Biochemist: The target is a bacterial response regulator: MAHILVIDDEPLVRELLKALLESAGHQVTVAADGDAGIAEYRRRPADLVLTDLIMPGKEGIETIRELVQGYPGIKIIAISGGGRLDPHGYLGLAHKLGAARTLAKPFERRELLDTVAELLAE

The starting binder is a nanobody: EVQLVESGGGLVQTGDSLRLSCAASGSVDNIYLMAWFRQAPGKQRELVARVLNDGSTKYADFAKVRFTISRDTAKQTVYLQMSSLRPEDTAVYYCAVADLMYGYWGQGTQVTVSS

Predicted complex (target, then binder):
Amino acid sequence: MAHILVIDDEPLVRELLKALLESAGHQVTVAADGDAGIAEYRRRPADLVLTDLIMPGKEGIETIRELVQGYPGIKIIAISGGGRLDPHGYLGLAHKLGAARTLAKPFERRELLDTVAELLAE
Amino acid sequence: EVQLVESGGGLVQTGDSLRLSCAASGSVDNIYLMAWFRQAPGKQRELVARVLNDGSTKYADFAKVRFTISRDTAKQTVYLQMSSLRPEDTAVYYCAVADLMYGYWGQGTQVTVSS
Repeated sequence: MAHILVIDDEPLVRELLKALLESAGHQVTVAADGDAGIAEYRRRPADLVLTDLIMPGKEGIETIRELVQGYPGIKIIAISGGGRLDPHGYLGLAHKLGAARTLAKPFERRELLDTVAELLAE
Repeated sequence: EVQLVESGGGLVQTGDSLRLSCAASGSVDNIYLMAWFRQAPGKQRELVARVLNDGSTKYADFAKVRFTISRDTAKQTVYLQMSSLRPEDTAVYYCAVADLMYGYWGQGTQVTVSS
């Protein structure tokens, strides 16, 4: 059981992800954008960060870069944003910048929970 | 794809009750979460309550005593029973539903509570 920080600009998606991760016994904190997420991590470091790649303000790619630079060994799962963007292209860049795992929408509840468990066990 | 039809808003007096209703249609078999949010003028949209497909609920602190969320899974309809309404409850109330990846929002219904 771990502390997970969820960064997503959509309040409904934050509630969904929080509910899913709490159902697996994790403690969840949330942030509405990359800047808020980085500030929250600094205040209370999480065992794992789950971040959306497409957000207003500081985008998910910039958020990943800053977190990895500031916190070596940080565990990040990047989720591709919705819309027309090529999830493979953005997920590939997130991985190169230091996201340990990537998830492309749509994904199943099991896929999310398994990815979190695998990364936490490393 | 999910479509939401909201009803039940309106103008009421302090102390009154209202029941909001929101019916989901379309690709509704995978809805995991149904919720009500509200947005008062000049404020951010905030969670009022949500209910999961297993029936479990969560309420914002301001809602815990006076509001009740419920879900009719057969009709894919979510309700918000509001009692002892106060002027600070004045807001646009949004129905929201989510499957595992995507969220859907209603158009919002105005609730206005006069002194």

Where do they meet?

Structural biologist: On a helical face of the target, where hydrophobic Leu12, Leu16 and Leu20 lie beside Glu15, and on its neighbouring stretch from Lys105 to Arg109. All structures and binding changes here are computed predictions, not observations. Numbering runs sequentially along each chain, without antibody conventions.

Biochemist: What about arginine in place of the binder's Leu33, which rests against target Glu15?

Structural biologist: Computed binding drops sharply against the starting design, our reference, and no reliable pose emerges. Despite the nearby acid, a long, charged side chain probably fits poorly here.

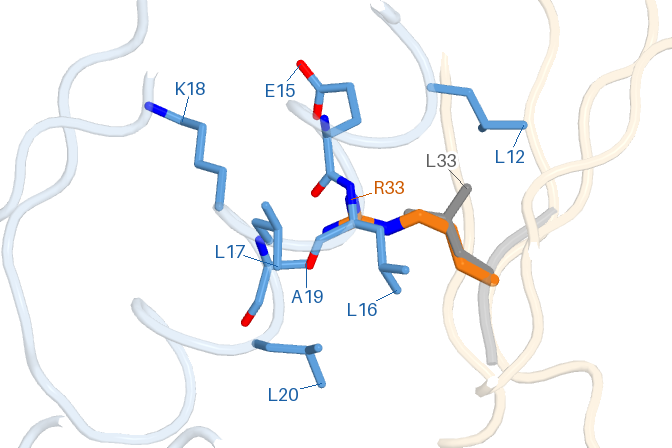
Arginine (orange) in place of Leu33 (gray), overlaid on the reference pose, with target residues including Glu15 and Leu16 in blue. The close-ups each come from a single predicted structure, whose polar contacts are dashed; a bond that most other predictions lack is treated as absent in the text.

Biochemist: And glutamate in place of Tyr32, a CDR1 residue lying on target Leu16 and Leu20?

Structural biologist: Predicted binding is about unchanged, so the reference stays. Glu32 keeps the Leu16 contact and pairs with target Arg109, perhaps offsetting the lost aromatic packing.

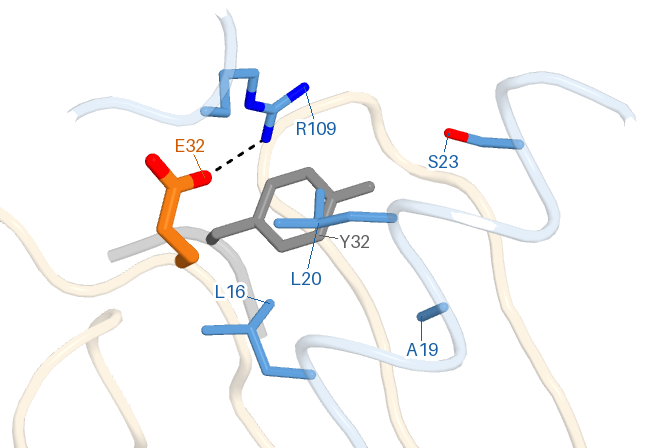
Glutamate in place of Tyr32, near target Leu16, Leu20 and Arg109.

Biochemist: In CDR2, Lys58 forms a salt bridge with target Glu15 but sits near target Lys18. Leucine in its place?

Structural biologist: Computed binding holds level, and lysine stays. Leucine only grazes both residues, so losing an attraction and a repulsion may cancel out.

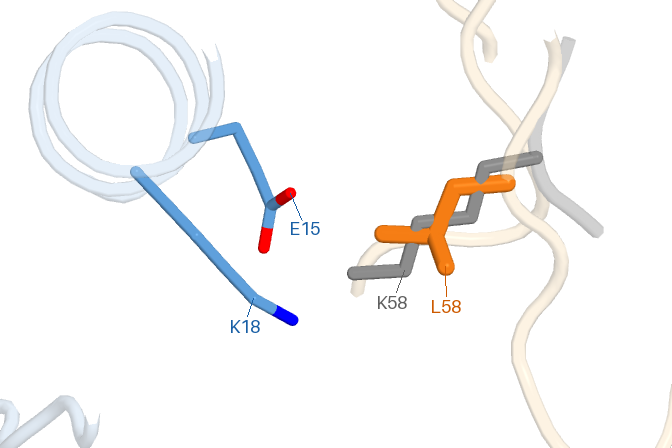
Leucine in place of Lys58, near target Glu15 and Lys18.

Biochemist: And glutamine in place of that same Lys58?

Structural biologist: That is expected to hurt. Glutamine just brushes target Glu15, Lys18 and Glu22. Leucine also gives up the salt bridge, so the contacts don't explain the difference.

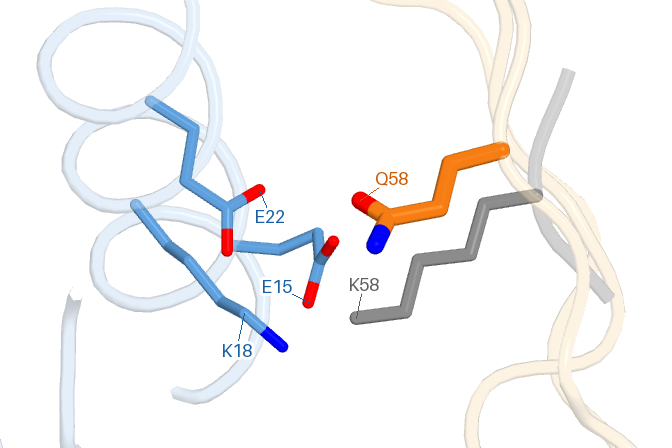
Glutamine in place of Lys58, near target Glu15, Lys18 and Glu22.

Biochemist: In CDR3, take leucine in place of Ala96, glutamate in place of Asp99, and phenylalanine in place of both Leu100 and Tyr102.

Structural biologist: Ala96 touches target Leu12, and Leu100 target Leu20, Glu108 and Arg109; the others make little contact. This variant is a much poorer predicted binder and cannot be placed confidently. Crowding is plausible, but no single replacement can be blamed.

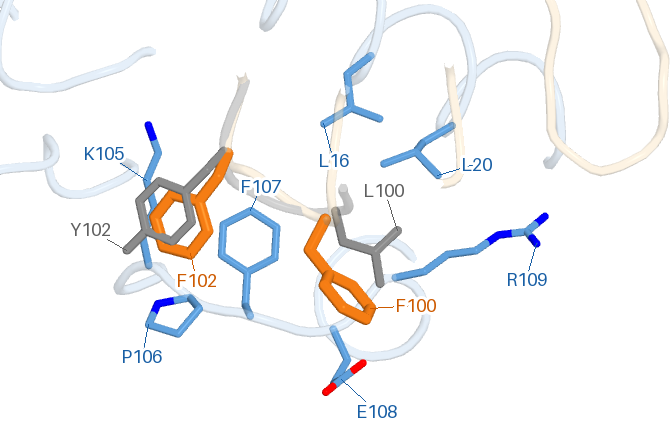
Phenylalanine in place of Leu100 and Tyr102, overlaid on the reference pose near target Leu20, Pro106 and Arg109.

Biochemist: What of valine, tyrosine, phenylalanine and isoleucine in place of Leu33, Lys58, Ala96 and Tyr104, respectively?

Structural biologist: The first two originals meet target Glu15, while Ala96 and, faintly, Tyr104 meet target Leu12. The variant is far less likely to bind, by the model, and lacks a dependable pose. Position 96 is again enlarged, suggesting limited room there.

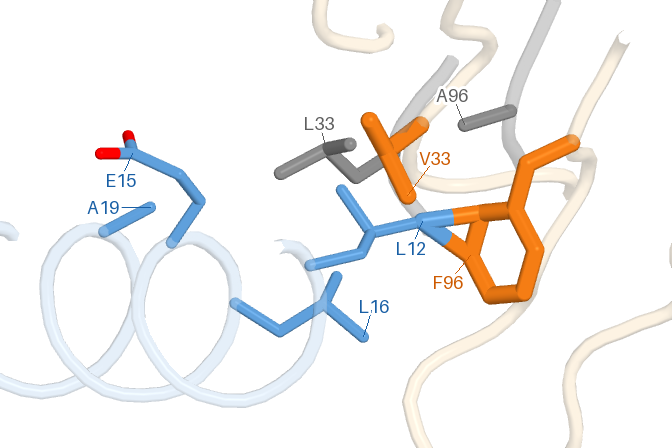
Valine in place of Leu33 and phenylalanine in place of Ala96, near target Leu12 and Glu15.

Biochemist: How about glycine in place of Ala98, which sits against target Leu12 and Leu16?

Structural biologist: Computed binding goes up, and this becomes the reference. Gly98 hardly reaches Leu16, but binder Tyr32 gains target Arg109 and binder Leu33 gains target Leu16, while Lys58 loses its bridge to target Glu15. Removing the methyl may let the loops settle differently against the helix.

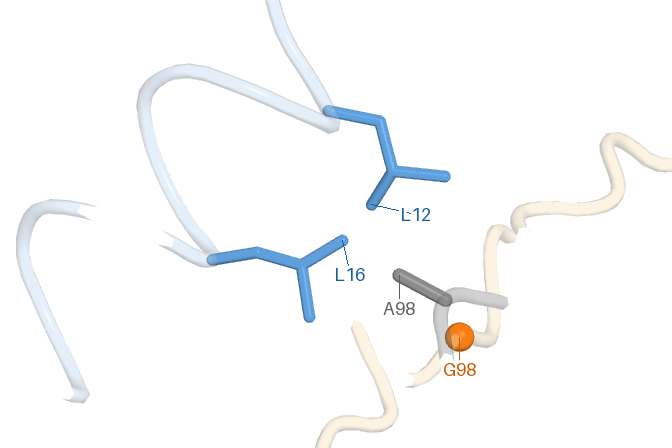
Glycine in place of Ala98, near target Leu12 and Leu16.

Biochemist: Now tryptophan, asparagine, leucine and methionine in place of Leu33, Met101, Gly103 and Tyr104?

Structural biologist: Leu33 contacts target Glu15 and Leu16, Met101 covers target Lys105 to Phe107, and the other two skim target Leu12. The combination is expected to hurt. Trp33 and Leu103 add hydrophobic contacts, but Asn101 largely lets go of the target loop, which may outweigh them.

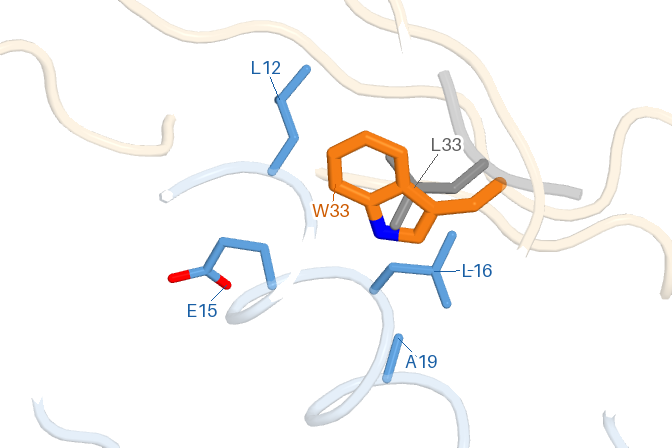
Tryptophan in place of Leu33, near target Leu12, Glu15 and Leu16.

Biochemist: And isoleucine in place of that Leu33, with asparagine in place of Asp99, currently paired with target Arg109?

Structural biologist: That is a poorer predicted binder. Ile33 adds target Leu12, but Asn99 lacks the salt bridge, and binder Tyr32 loses its packing against target Leu20 and Arg109. Loosening around that arginine may be the cost.

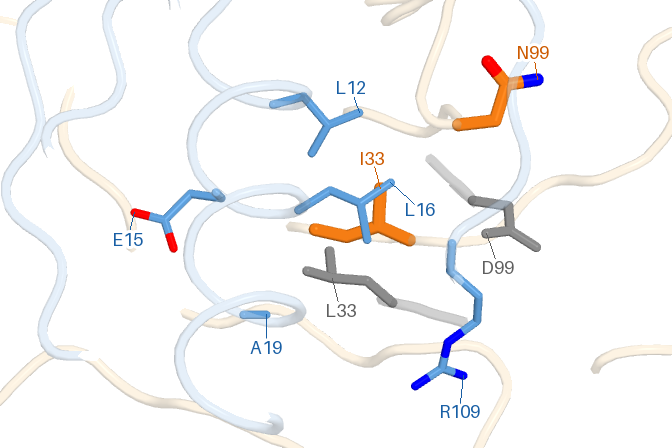
Isoleucine in place of Leu33 and asparagine in place of Asp99, near target Leu12, Leu16 and Arg109.

Biochemist: Consider valine, glutamine, tryptophan and glycine in place of Tyr32, Lys58, Leu100 and Tyr104.

Structural biologist: Tyr32 hydrogen-bonds to the target's Leu20 backbone, Lys58 now pairs with target Glu22, Leu100 nestles among target Leu17, Leu20 and Phe107, and Tyr104 skims target Leu12. Computed binding goes down. Gln58 makes hydrogen bonds, but Val32 has no stable contact, Trp100 misses Leu17, and binder Asp99 loses its bridge. Tryptophan may be too bulky for leucine's niche.

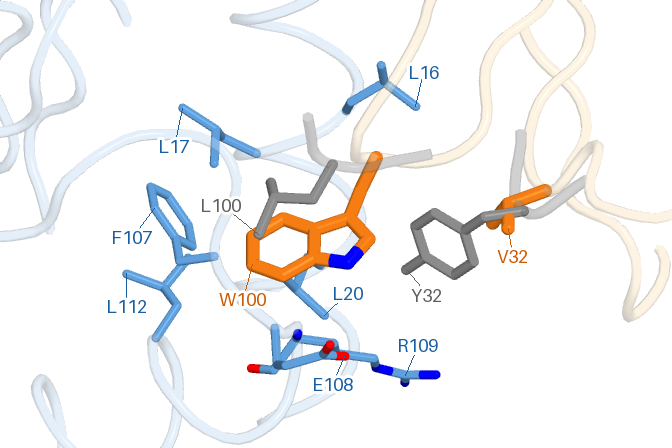
Tryptophan in place of Leu100 and valine in place of Tyr32, near target Leu17, Leu20 and Phe107.

Biochemist: What about tryptophan in place of Tyr102, which has no lasting contact?

Structural biologist: Predicted binding is much the same, so tyrosine stays. The larger ring only grazes target Leu16, probably burying little extra surface.

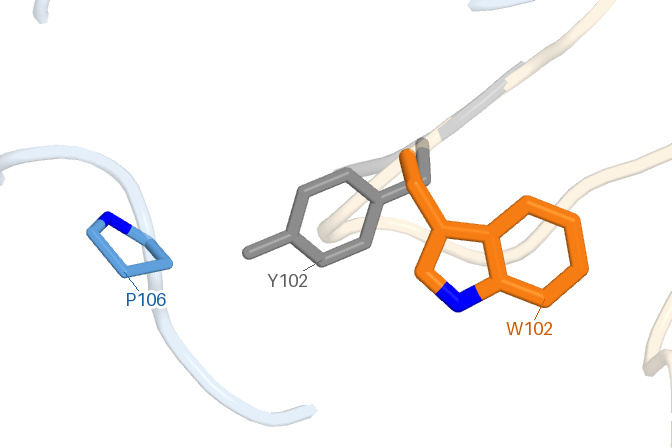
Tryptophan in place of Tyr102, near target Pro106.

Biochemist: And asparagine in place of Tyr32 with threonine in place of Asp99, both partners of target Arg109?

Structural biologist: Computed binding falls steeply. Asn32 touches target Leu16, and Thr99 scarcely does. Neither holds Arg109, and a new bridge from binder Arg50 to target Glu15 apparently cannot compensate.

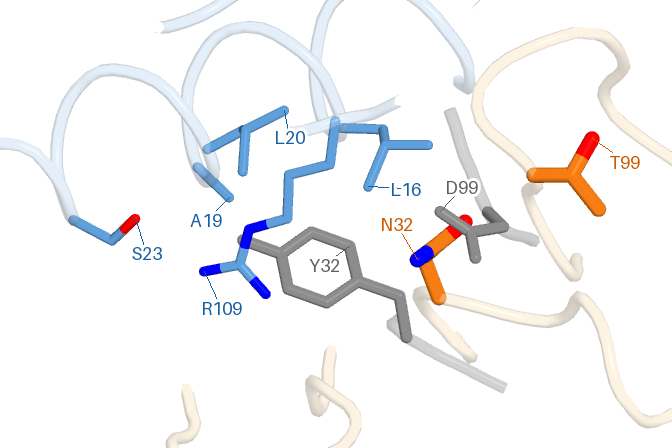
Asparagine in place of Tyr32 and threonine in place of Asp99, near target Leu16, Leu20 and Arg109.

Biochemist: Then phenylalanine, glutamine, tryptophan and isoleucine in place of Arg50, Asn53, Val97 and Met101?

Structural biologist: Of those, only Met101 makes substantial contact, along target Lys105 to Phe107. The variant is much less likely to bind, by the model. With no trustworthy pose, contacts cannot tell us why.

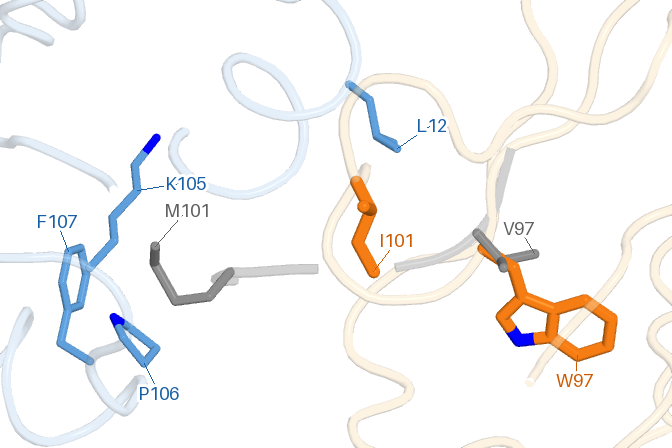
Isoleucine in place of Met101 and tryptophan in place of Val97, overlaid on the reference pose near target Leu12 and Pro106.

Biochemist: What of phenylalanine, glycine, serine and alanine in place of Tyr32, Leu33, Met101 and Gly103?

Structural biologist: In order, the originals meet the target at Leu20 and Arg109, at Glu15 and Leu16, along the Lys105 loop, and faintly at Leu12. This is a better predicted binder and the new reference. Phe32 lies on target Leu16, Leu20 and Arg109, Ser101 hydrogen-bonds to target Lys105 and the Phe107 backbone, and Ala103 meets target Glu10 and Leu12. Gly33 makes little contact but may leave room for binder Arg50, which now bridges to target Glu15. Together these gains seem to outweigh losing binder Asp99's salt bridge.

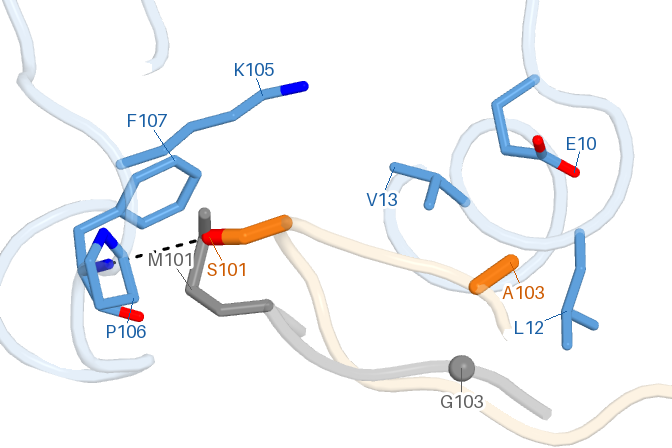
Serine in place of Met101 and alanine in place of Gly103, near target Glu10, Leu12, Lys105 and Phe107.

Biochemist: And lysine in place of both Arg50 and Leu100, arginine in place of Ala96, and threonine in place of Ser101?

Structural biologist: Arg50 and Ser101 make the polar contacts just described, Leu100 fills its hydrophobic niche, and Ala96 brushes target Leu12. This is expected to hurt greatly, and no convincing pose remains. Burying charges at 96 and 100 is a plausible cause, though neither is isolated.

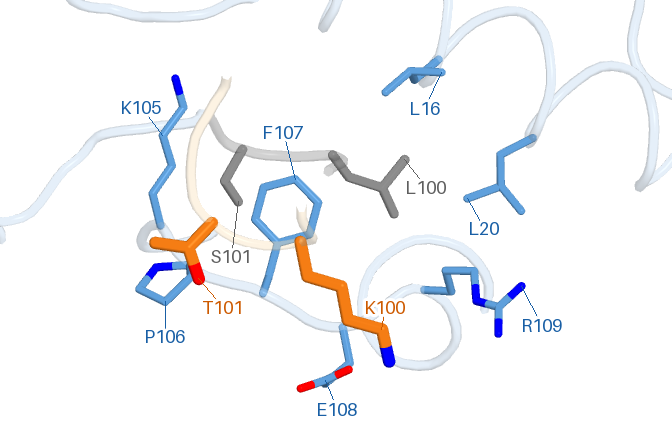
Lysine in place of Leu100 and threonine in place of Ser101, overlaid on the reference pose near target Leu20, Lys105 and Phe107.

Biochemist: How about methionine in place of Phe32 and aspartate in place of Asn53?

Structural biologist: Phe32 spans target Leu16, Leu20 and Arg109, while Asn53 has no consistent partner. Computed binding rises, and both replacements are kept. Met32 retains Leu16 and Arg109, and Asp53 forms a salt bridge with that arginine. Restoring an acidic partner for it may explain the gain, though methionine could contribute.

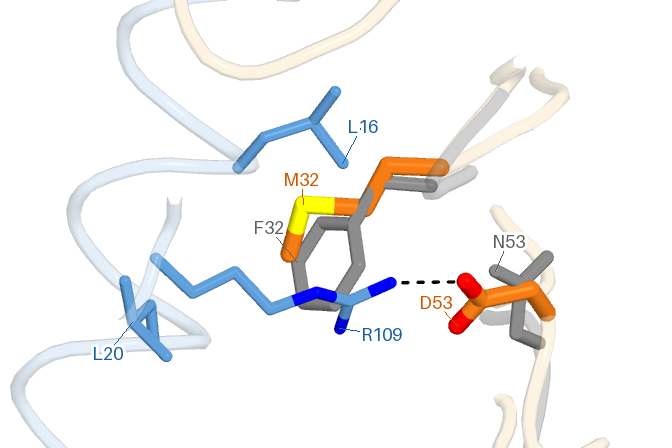
Methionine in place of Phe32 and aspartate in place of Asn53, near target Leu16, Leu20 and Arg109.

Biochemist: Which design comes out best overall?

Structural biologist: That one, a far better predicted binder than the start, with a confidently modelled interface. It carries Met32, Gly33, Asp53, Gly98, Ser101 and Ala103: EVQLVESGGGLVQTGDSLRLSCAASGSVDNIMGMAWFRQAPGKQRELVARVLDDGSTKYADFAKVRFTISRDTAKQTVYLQMSSLRPEDTAVYYCAVGDLSYAYWGQGTQVTVSS

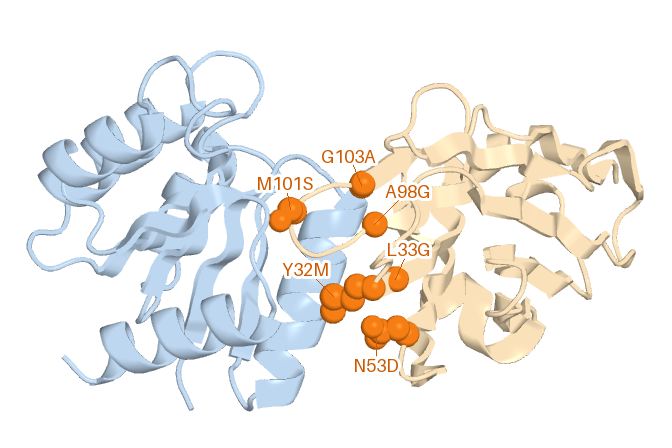
The final complex, with the target pale blue, the binder pale orange and side chains that differ from the start as orange spheres.

Biochemist: So what does this target want from a binder?

Structural biologist: The predictions favor a hydrophobic centre with polar partners around it. Binder Leu100 sits among target Leu16, Leu17, Leu20 and Phe107, Met32 adds packing, and framework Phe37 and Trp105 cover the area around target Pro11. At the edges, they favor positive side chains at 50 and 58 for target Glu15, an acid at 53 for target Arg109, and a small hydrogen-bonding residue at 101 for the target loop.

They also favor small residues at binder positions 33, 98 and 103, although only Gly98 shows its predicted benefit alone. They disfavor arginine at 33, glutamine at 58, and combinations that enlarge Ala96, replace Leu100 or take both positions 32 and 99 away from target Arg109.